The starting design is a 71-residue, three-helix minibinder against an RNA polymerase ECF-type sigma factor from Bacteroidota.

Target: MEDRQLISQMKKRDRNALKDVYTGYKSEFFRFASRYTSDDVVLEDIFQDAIIVLYENALSGKLDELKSSLKTYLFSVGKFMIFKKFRDTKELTTDEDYVFDQNEITVINDVHEDEGPNEYQKKLVENFKKLGDKCREILELFYLEGLKIDEIMRVQGYENKNVVKSQKSRCLKSLKDLILKHNG

Starting binder: DEEDESMEIVIYILYIVYEAEKKGLRFSNKQMEQLMRLLQKFLEEGSSDAFSDLSDSDFEFLMDLYLAALQ

Predicted starting complex, target first:
């Protein structure tokens, strides 16, 4: 399952690439997404929509320099669609007046005109680094890659699931302490 | 499980900021203030309702920044 080959096939409009993505990731996506909803109809709709977004971004060239795995990108798109779906079912307000300036999302053009240092950005990165590599990887595997505890155990070589659970719990507590900074 | 959903958004924000710093990308002060507000909101909320409390603009903001950080 080679990400570059799948992206290349999608850019050539090879529909077999979409079939391969669908069949190759469906079970993992449904396990990953079952934490948020048990409605298989919703999960199926979201998974298909996420694949469409992936396909369109491959065609437009947005995936040519993808730094993450294709799986991570696809599951992240699906996760945000799940979040949006739950928000929509709550009949949210008309926040349409909020306009996110896409020109500011790249933010590189602000480097020379940074009127205030990005101390928040640097502090968050420093706090995240203070967790250490083991904690960051467990949290990334669990929350970003969507691996279950037993999958993390196997990938990282832990002896059993309870060690992974304990380590994850300690990592989360450390992270909360670092971010909240109880300077009282 | 409720704690996991709140921490999910927290981890996403931290990942966005971490990847941006690695690439030399700098968010504006306004963008960072919005990220910090969301961080505090989700650290103080320990339920699945944290995700449903996001406004449309907050969802679009996080999604846009997350996808940009993955480029």
């Amino acid at each position: 399952m080679e990400d570059r080959q799948l992206i290349s096939q999608m850019k050539k409009r090879d529909r077999n690439a979409l079939k391969d993505v669908y069949t190759g990731y469906k079970s993992e996506f449904f396990r990953f997404a079952s934490r948020y909803t048990s409605d298989d109809v919703v999960l199926e709709d979201i998974f298909q929509d996420a694949i469409i977004v992936l396909y369109e971004n491959a065609l437009s060239g947005k995936l040519d320099e993808l730094k993450s795995s294709l799986k991570t990108y696809l599951f992240s798109v699906g996760k945000f669609m799940i979040f949006k779906k739950f928000r929509d079912t709550k009949e949210l307000t008309t926040d349409e007046d909020y306009v996110f300036d896409q020109n500011e999302i790249t933010v590189i053009n602000d480097v020379h005109e940074d009127e205030g240092p990005n101390e928040y950005q640097k502090k968050l990165v420093e706090n995240f680094k203070k967790l250490g590599d083991k904690c960051r990887e467990i949290l990334e595997l669990f929350y970003l890659e969507g691996l279950k505890i037993d999958e993390i155990m196997r990938v990282q070589g832990y002896e059993n699931k309870n060690v992974v659970k304990s380590q994850k719990s300690r990592c989360l507590k450390s992270l909360k302490d670092l971010i909240l900074k109880h300077n009282g | 499980d409720e704690e996991d959903e709140s921490m999910e958004i927290v981890i996403y924000i931290l990942y966005i900021v971490y990847e941006a710093e690695k690439k030399g990308l700098r968010f504006s002060n306004k963008q960072m203030e919005q990220l910090m507000r969301l961080l505090q909101k989700f650290l103080e909320e320990g339920s699945s309702d944290a995700f449903s409390d996001l406004s449309d603009s907050d969802f679009e903001f996080l999604m846009d920044l997350y996808l940009a950080a993955l480029q």

Binder helix 1 lies against a largely hydrophobic target surface that includes Phe128, Tyr143 and Leu144. Helix 2 meets target Tyr120, Leu124 and Ile179, while helix 3 covers target Tyr73, Phe80 and Phe83. All structures and effects on binding here are computed, not measured. Each variant is made from the template, meaning the best design so far.

## Tyrosine 15 to isoleucine

Binder Tyr15, in helix 1, rests against target Leu144. Adding this replacement should weaken predicted binding. Ile15 keeps that contact and also reaches target Glu140, so the contacts don't explain the loss, though a broad ring may cover this surface better.

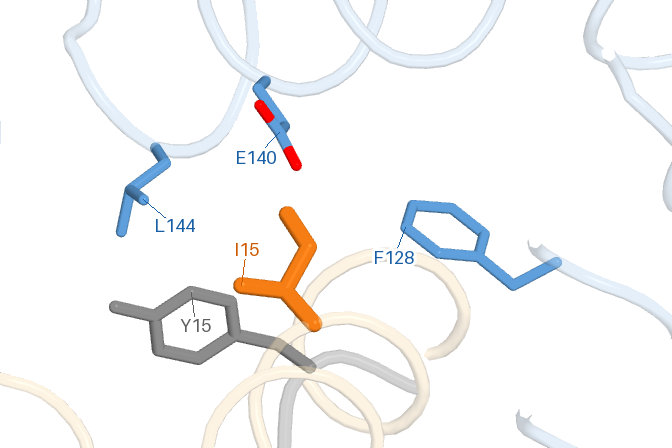
Tyrosine 15 (gray, old) to isoleucine (orange, new), with target Phe128, Glu140 and Leu144 in blue. Dashes in these pictures mark polar contacts in a single prediction; the text goes by what most predictions agree on, which may be fewer bonds.

## Isoleucine 11 to valine

Binder Ile11 sits among target Leu139, Tyr143 and Leu144. If valine is introduced, binding is predicted to stay about the same, so the template is unchanged. Val11 loses Leu139 but holds the other two, which is apparently enough.

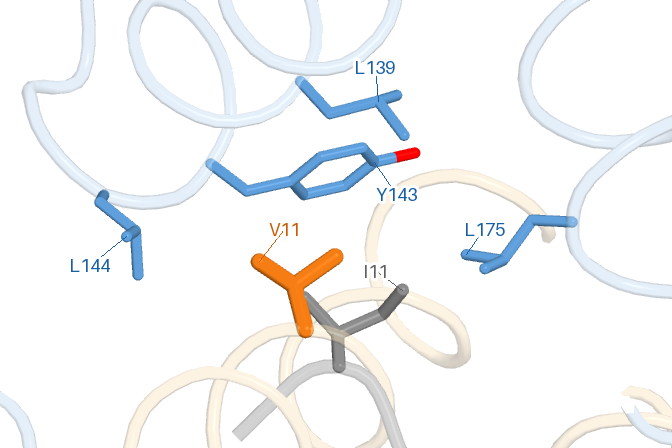
Isoleucine 11 to valine, with target Leu139, Tyr143, Leu144 and Leu175.

## Tyrosine 12 to glutamate, leucine 39 to phenylalanine

Binder Tyr12 touches target Lys79, Phe80 and Leu144, while Leu39 in helix 2 touches target Leu124. Of template and variant, the better predicted binder is the template. Glu12 forms a salt bridge with Lys79 but leaves Phe80, and Phe39 adds target Ile179. A charge among hydrophobic groups may be costly, though either replacement could be responsible.

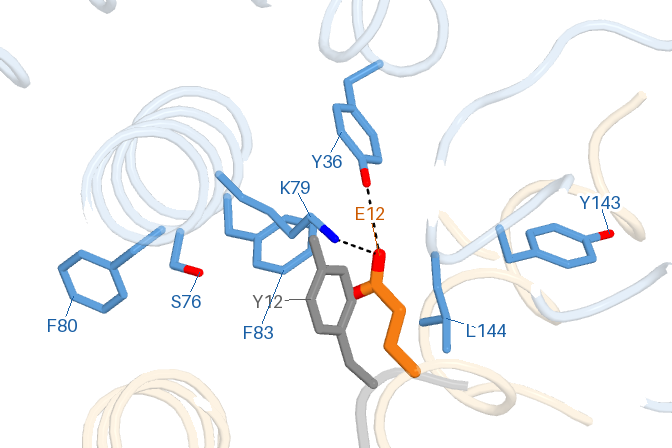
Tyrosine 12 to glutamate, with target residues including Lys79, Phe80 and Leu144.

## Tyrosine 12 to methionine, leucine 62 to glycine

Binder Tyr12 and Leu62, the latter in helix 3, both lean on target Phe80. Making these replacements should leave modelled binding about level, and neither is kept. The binder shifts, Met12 trades target Leu144 for Phe83, and Gly62 hardly reaches Phe80. Gains and losses may cancel.

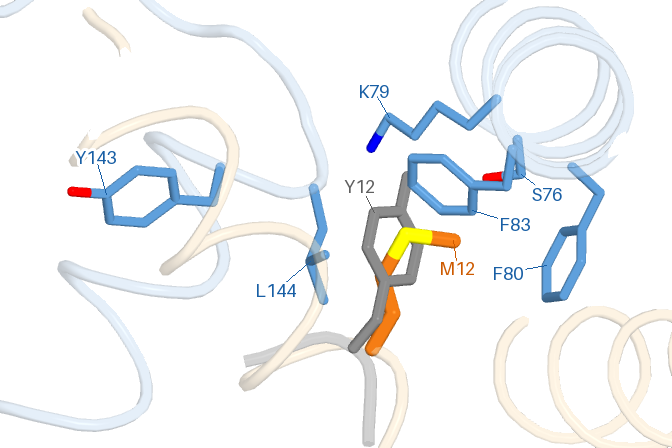
Tyrosine 12 to methionine, near target Lys79, Phe80, Phe83 and Leu144.

## Valine 17 to leucine, phenylalanine 27 to serine

Binder Val17 touches target Gln121 and Leu124. Phe27, in a binder loop, contacts target Val107 and makes backbone hydrogen bonds to Asn118 and Gln121. If both replacements go in, binding is expected to weaken. Leu17 loses Leu124, Ser27 lacks those hydrogen bonds, and binder Glu21 loses its own to Gln121. The loop may have lost its anchoring, but the two effects can't be separated.

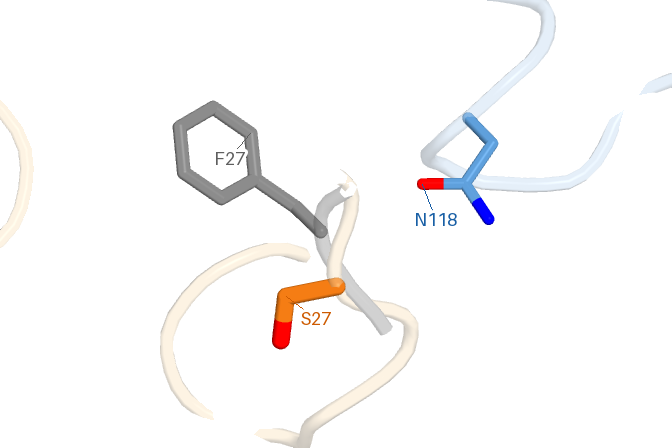
Phenylalanine 27 to serine beside target Asn118, with the old binder overlaid on the new pose.

## Methionine 7 to tryptophan, phenylalanine 61 to leucine

Binder Met7, early in helix 1, touches target Tyr143, Leu172 and Lys176, while Phe61 in helix 3 has no steady target contact. Of the two designs, the variant is the better predicted binder, and it becomes the template. Trp7 lies against Tyr143 and Leu172. Binder Leu43 gains a backbone hydrogen bond to Lys176, which loses its salt bridge with binder Glu3. Helix 2 may sit better, but neither replacement can claim the credit alone.

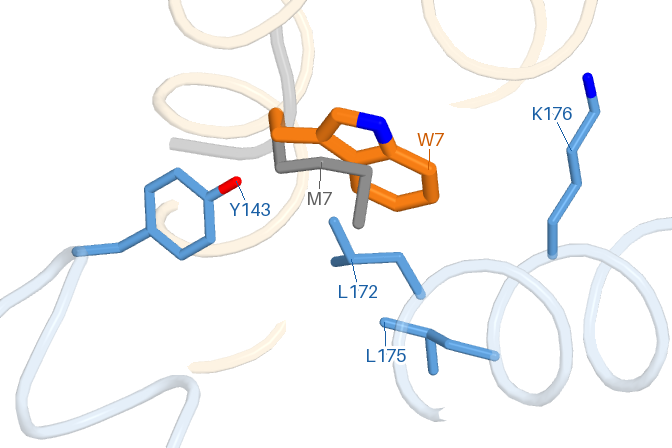
Methionine 7 to tryptophan, with target Tyr143, Leu172, Leu175 and Lys176.

## Tryptophan 7 to methionine

This removes the ring lying against target Tyr143 and Leu172 while retaining binder Leu61. The reversal should make little difference to predicted binding, so Trp7 stays. In a shifted pose, Met7 regains target Lys176, and the binder's C-terminus makes backbone hydrogen bonds with target Lys67 and Ser68. Tryptophan alone thus seems not to explain the earlier gain.

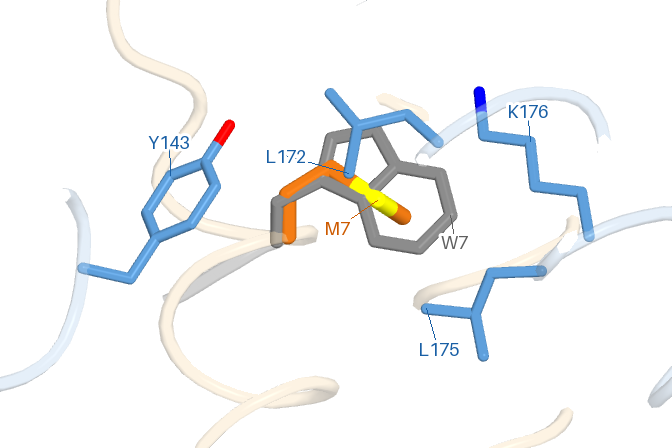
Tryptophan 7 to methionine, with target Tyr143, Leu172, Leu175 and Lys176.

## Valine 17 to threonine

Binder Val17 lies against target Gln121 and Leu124. If threonine takes its place, computed binding stays about the same, and valine is retained. Thr17 keeps both contacts, probably because it has nearly the same branched shape.

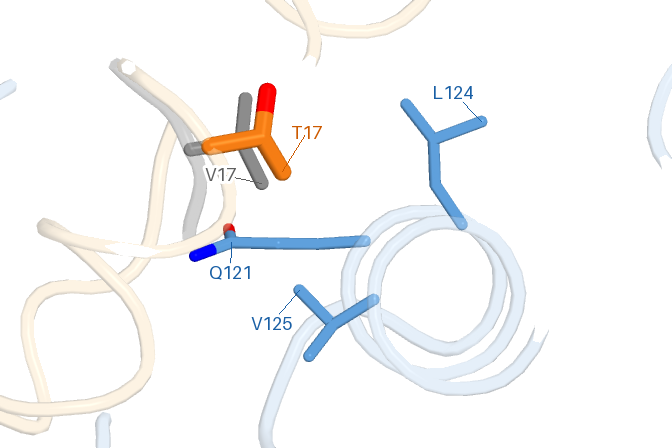
Valine 17 to threonine, with target Gln121, Leu124 and Val125.

## Glutamate 8 to histidine

Binder Glu8 forms salt bridges with target Arg35 and Lys79, hydrogen bonds to Tyr36 and touches Phe83. Neither design is clearly the better predicted binder, so Glu8 remains. The pose shifts, and His8 settles against target Tyr36, Phe83 and Tyr143. Aromatic packing may make up for the lost charge pairs.

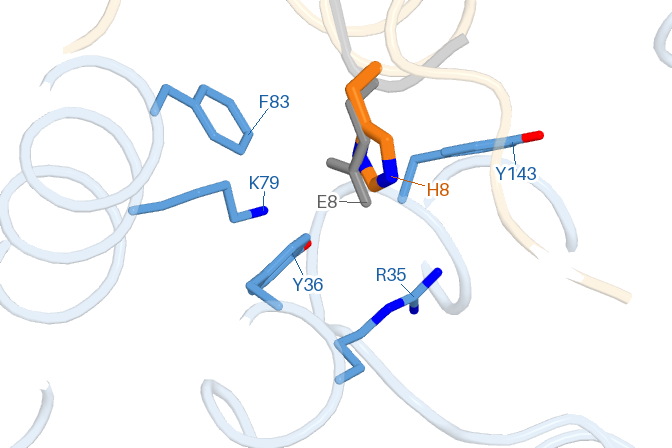
Glutamate 8 to histidine, with target Arg35, Tyr36, Lys79, Phe83 and Tyr143.

## Tryptophan 7 to arginine

Binder Trp7 covers target Tyr143 and Leu172. Putting arginine here should make predicted binding far weaker. The variant can't be placed reliably, so its contacts are unknown. A site that accepts methionine and tryptophan plausibly rejects a positive charge, especially with target Lys176 nearby.

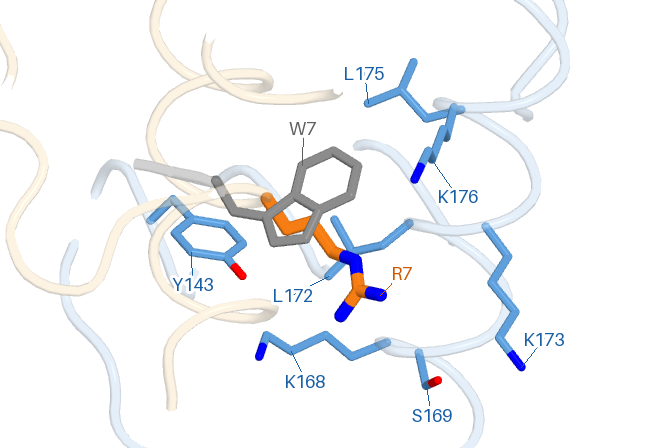
Tryptophan 7 to arginine, overlaid on the template's pose near target Tyr143, Leu172 and Lys176.

## Valine 17 to serine

Binder Val17 meets target Gln121 and Leu124 from late in helix 1. If serine is introduced, binding is expected to hold roughly steady, and the template stands. Ser17 only grazes those residues, suggesting that packing here contributes little.

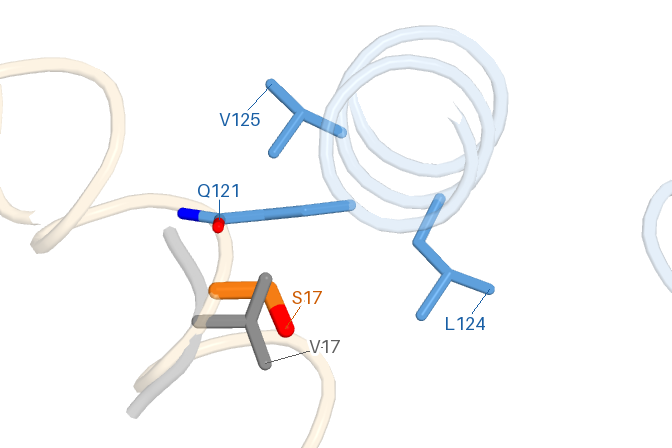
Valine 17 to serine, with target Gln121, Leu124 and Val125.

## Methionine 32 to alanine

Binder Met32, in helix 2, rests on target Tyr120 and Gln121. Between template and variant, the prediction favors neither, so methionine stays. Ala32 makes scant contact, but binder Phe27 now presses against Gln121, perhaps compensating.

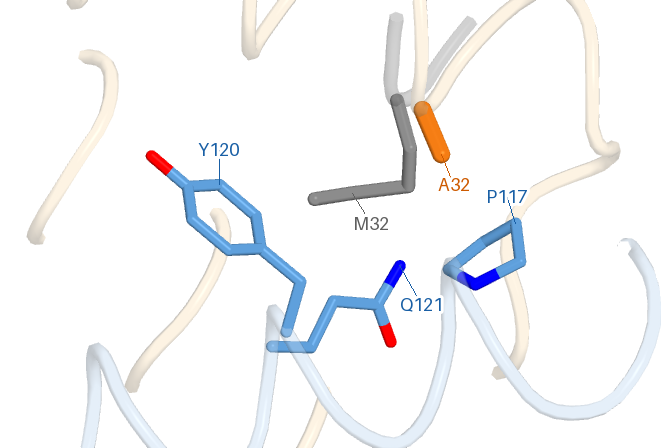
Methionine 32 to alanine, with target Pro117, Tyr120 and Gln121.

## Leucine 43 to tryptophan

Binder Leu43, in helix 2, touches target Lys176, Ile179 and Leu180, with a backbone hydrogen bond to Lys176. Adding tryptophan should weaken modelled binding. Trp43 keeps the same neighbors, but the pose shifts, the hydrogen bond disappears and binder Glu44 leaves Leu180. The ring is probably too bulky.

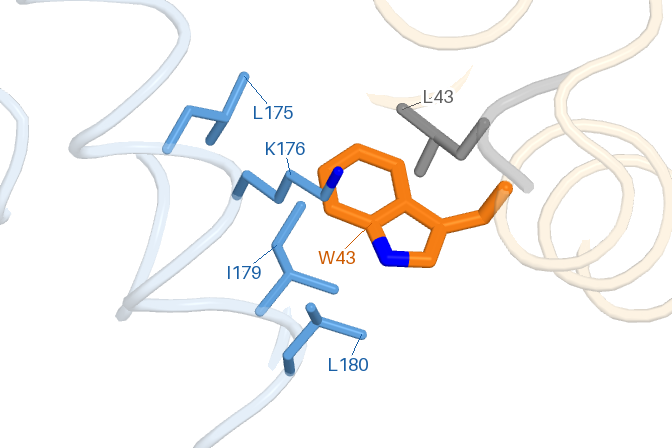
Leucine 43 to tryptophan, with target Leu175, Lys176, Ile179 and Leu180.

## Phenylalanine 51 to methionine, aspartate 53 to threonine

In the binder loop before helix 3, Phe51 touches target Phe83 and Asp53 has no consistent target partner. If both are replaced, predicted binding stays about the same, and neither is carried forward. Despite a shifted pose, Met51 still meets Phe83, so a flexible hydrophobic side chain seems adequate.

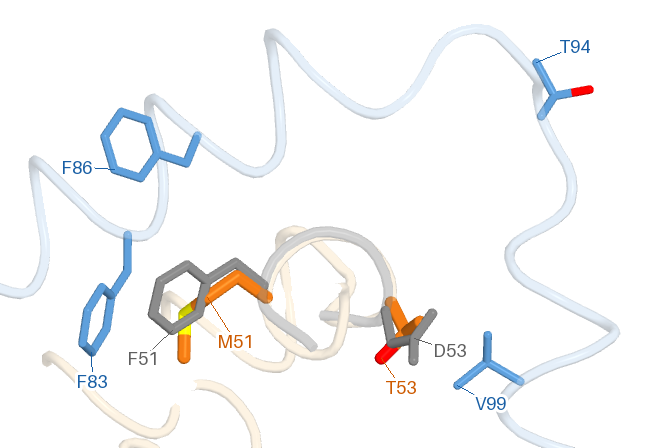
Phenylalanine 51 to methionine and aspartate 53 to threonine, with target Phe83, Phe86, Thr94 and Val99.

## Glutamate 60 to arginine

Binder Glu60, in helix 3, makes no lasting target contact. Of the two designs, the better predicted binder is the variant, which becomes the template. Arg60 just brushes target Glu104, while the pose shifts and binder Tyr66 reaches target Leu144. Reversing the charge near an acidic target loop may help, even without a salt bridge.

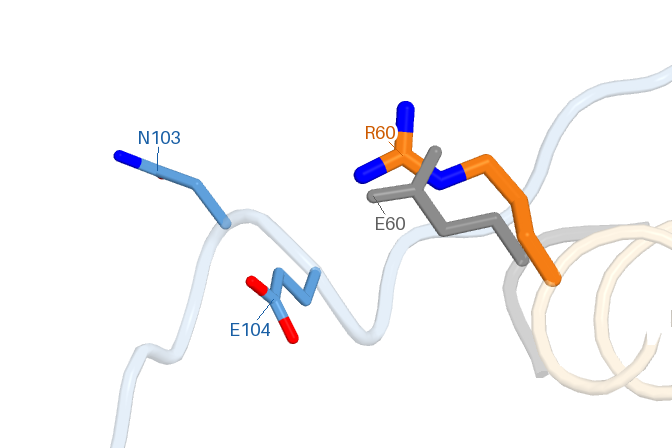
Glutamate 60 to arginine, with target Asn103 and Glu104.

## Tyrosine 12 to threonine

In this template, binder Tyr12 hydrogen bonds to target Lys79 and touches Phe80 and Leu144. Adding threonine should tighten predicted binding, and it is kept. Thr12 only skims Leu144, while binder Phe27 gains a backbone hydrogen bond to target Asn118. The local contacts don't explain the gain, though a small, uncharged side chain may let the binder settle better.

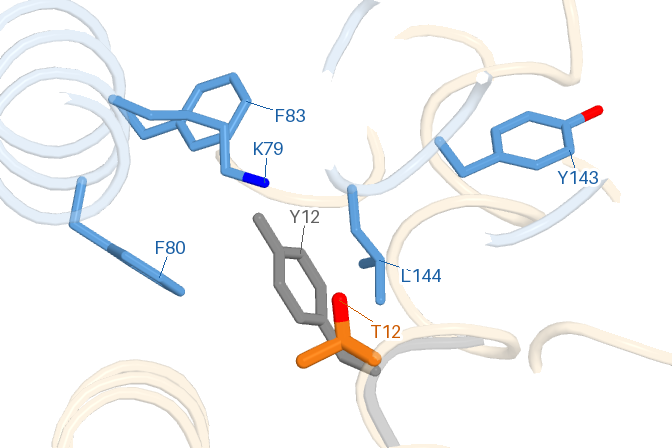
Tyrosine 12 to threonine, near target Lys79, Phe80 and Leu144.

## What the target wants

The best design overall: DEEDESWEIVITILYIVYEAEKKGLRFSNKQMEQLMRLLQKFLEEGSSDAFSDLSDSDFRLLMDLYLAALQ

It carries Trp7, Thr12, Arg60 and Leu61 and is predicted to bind far better than the start, with a confidently modelled interface in which binder Arg60 rests on target Tyr98.

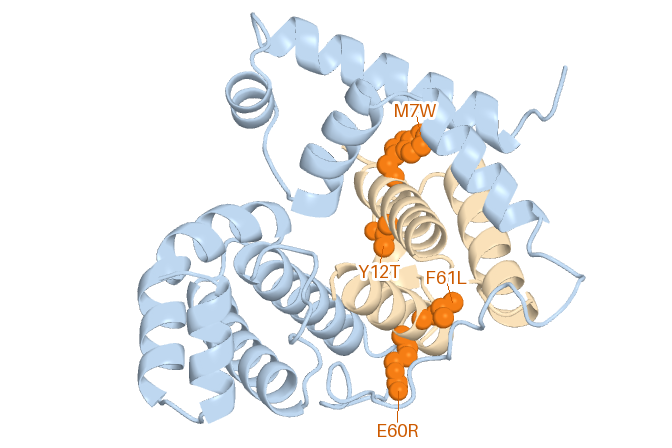
The final complex, with the target pale blue, the binder pale orange and the replaced side chains as orange spheres.

The predictions favor a hydrophobic face on binder helix 1, with positions 7, 11, 14, 15 and 18 covering target Phe128, Tyr143, Leu144 and Leu172. Position 7 takes tryptophan or methionine, 11 takes isoleucine or valine, and 15 prefers tyrosine to isoleucine. Binder Leu43 suits the patch at target Ile179 and Leu180. Binder Phe59, Met63 and Tyr66 cover target Phe80, though none of the three is varied.

Arginine is favored over glutamate at binder position 60 and, with it present, threonine over tyrosine at 12. Positions 8, 17, 32 and 51 allow some latitude. The predictions argue most strongly against arginine at 7, and also against tryptophan at 43 and the pairs Glu12 with Phe39 and Leu17 with Ser27.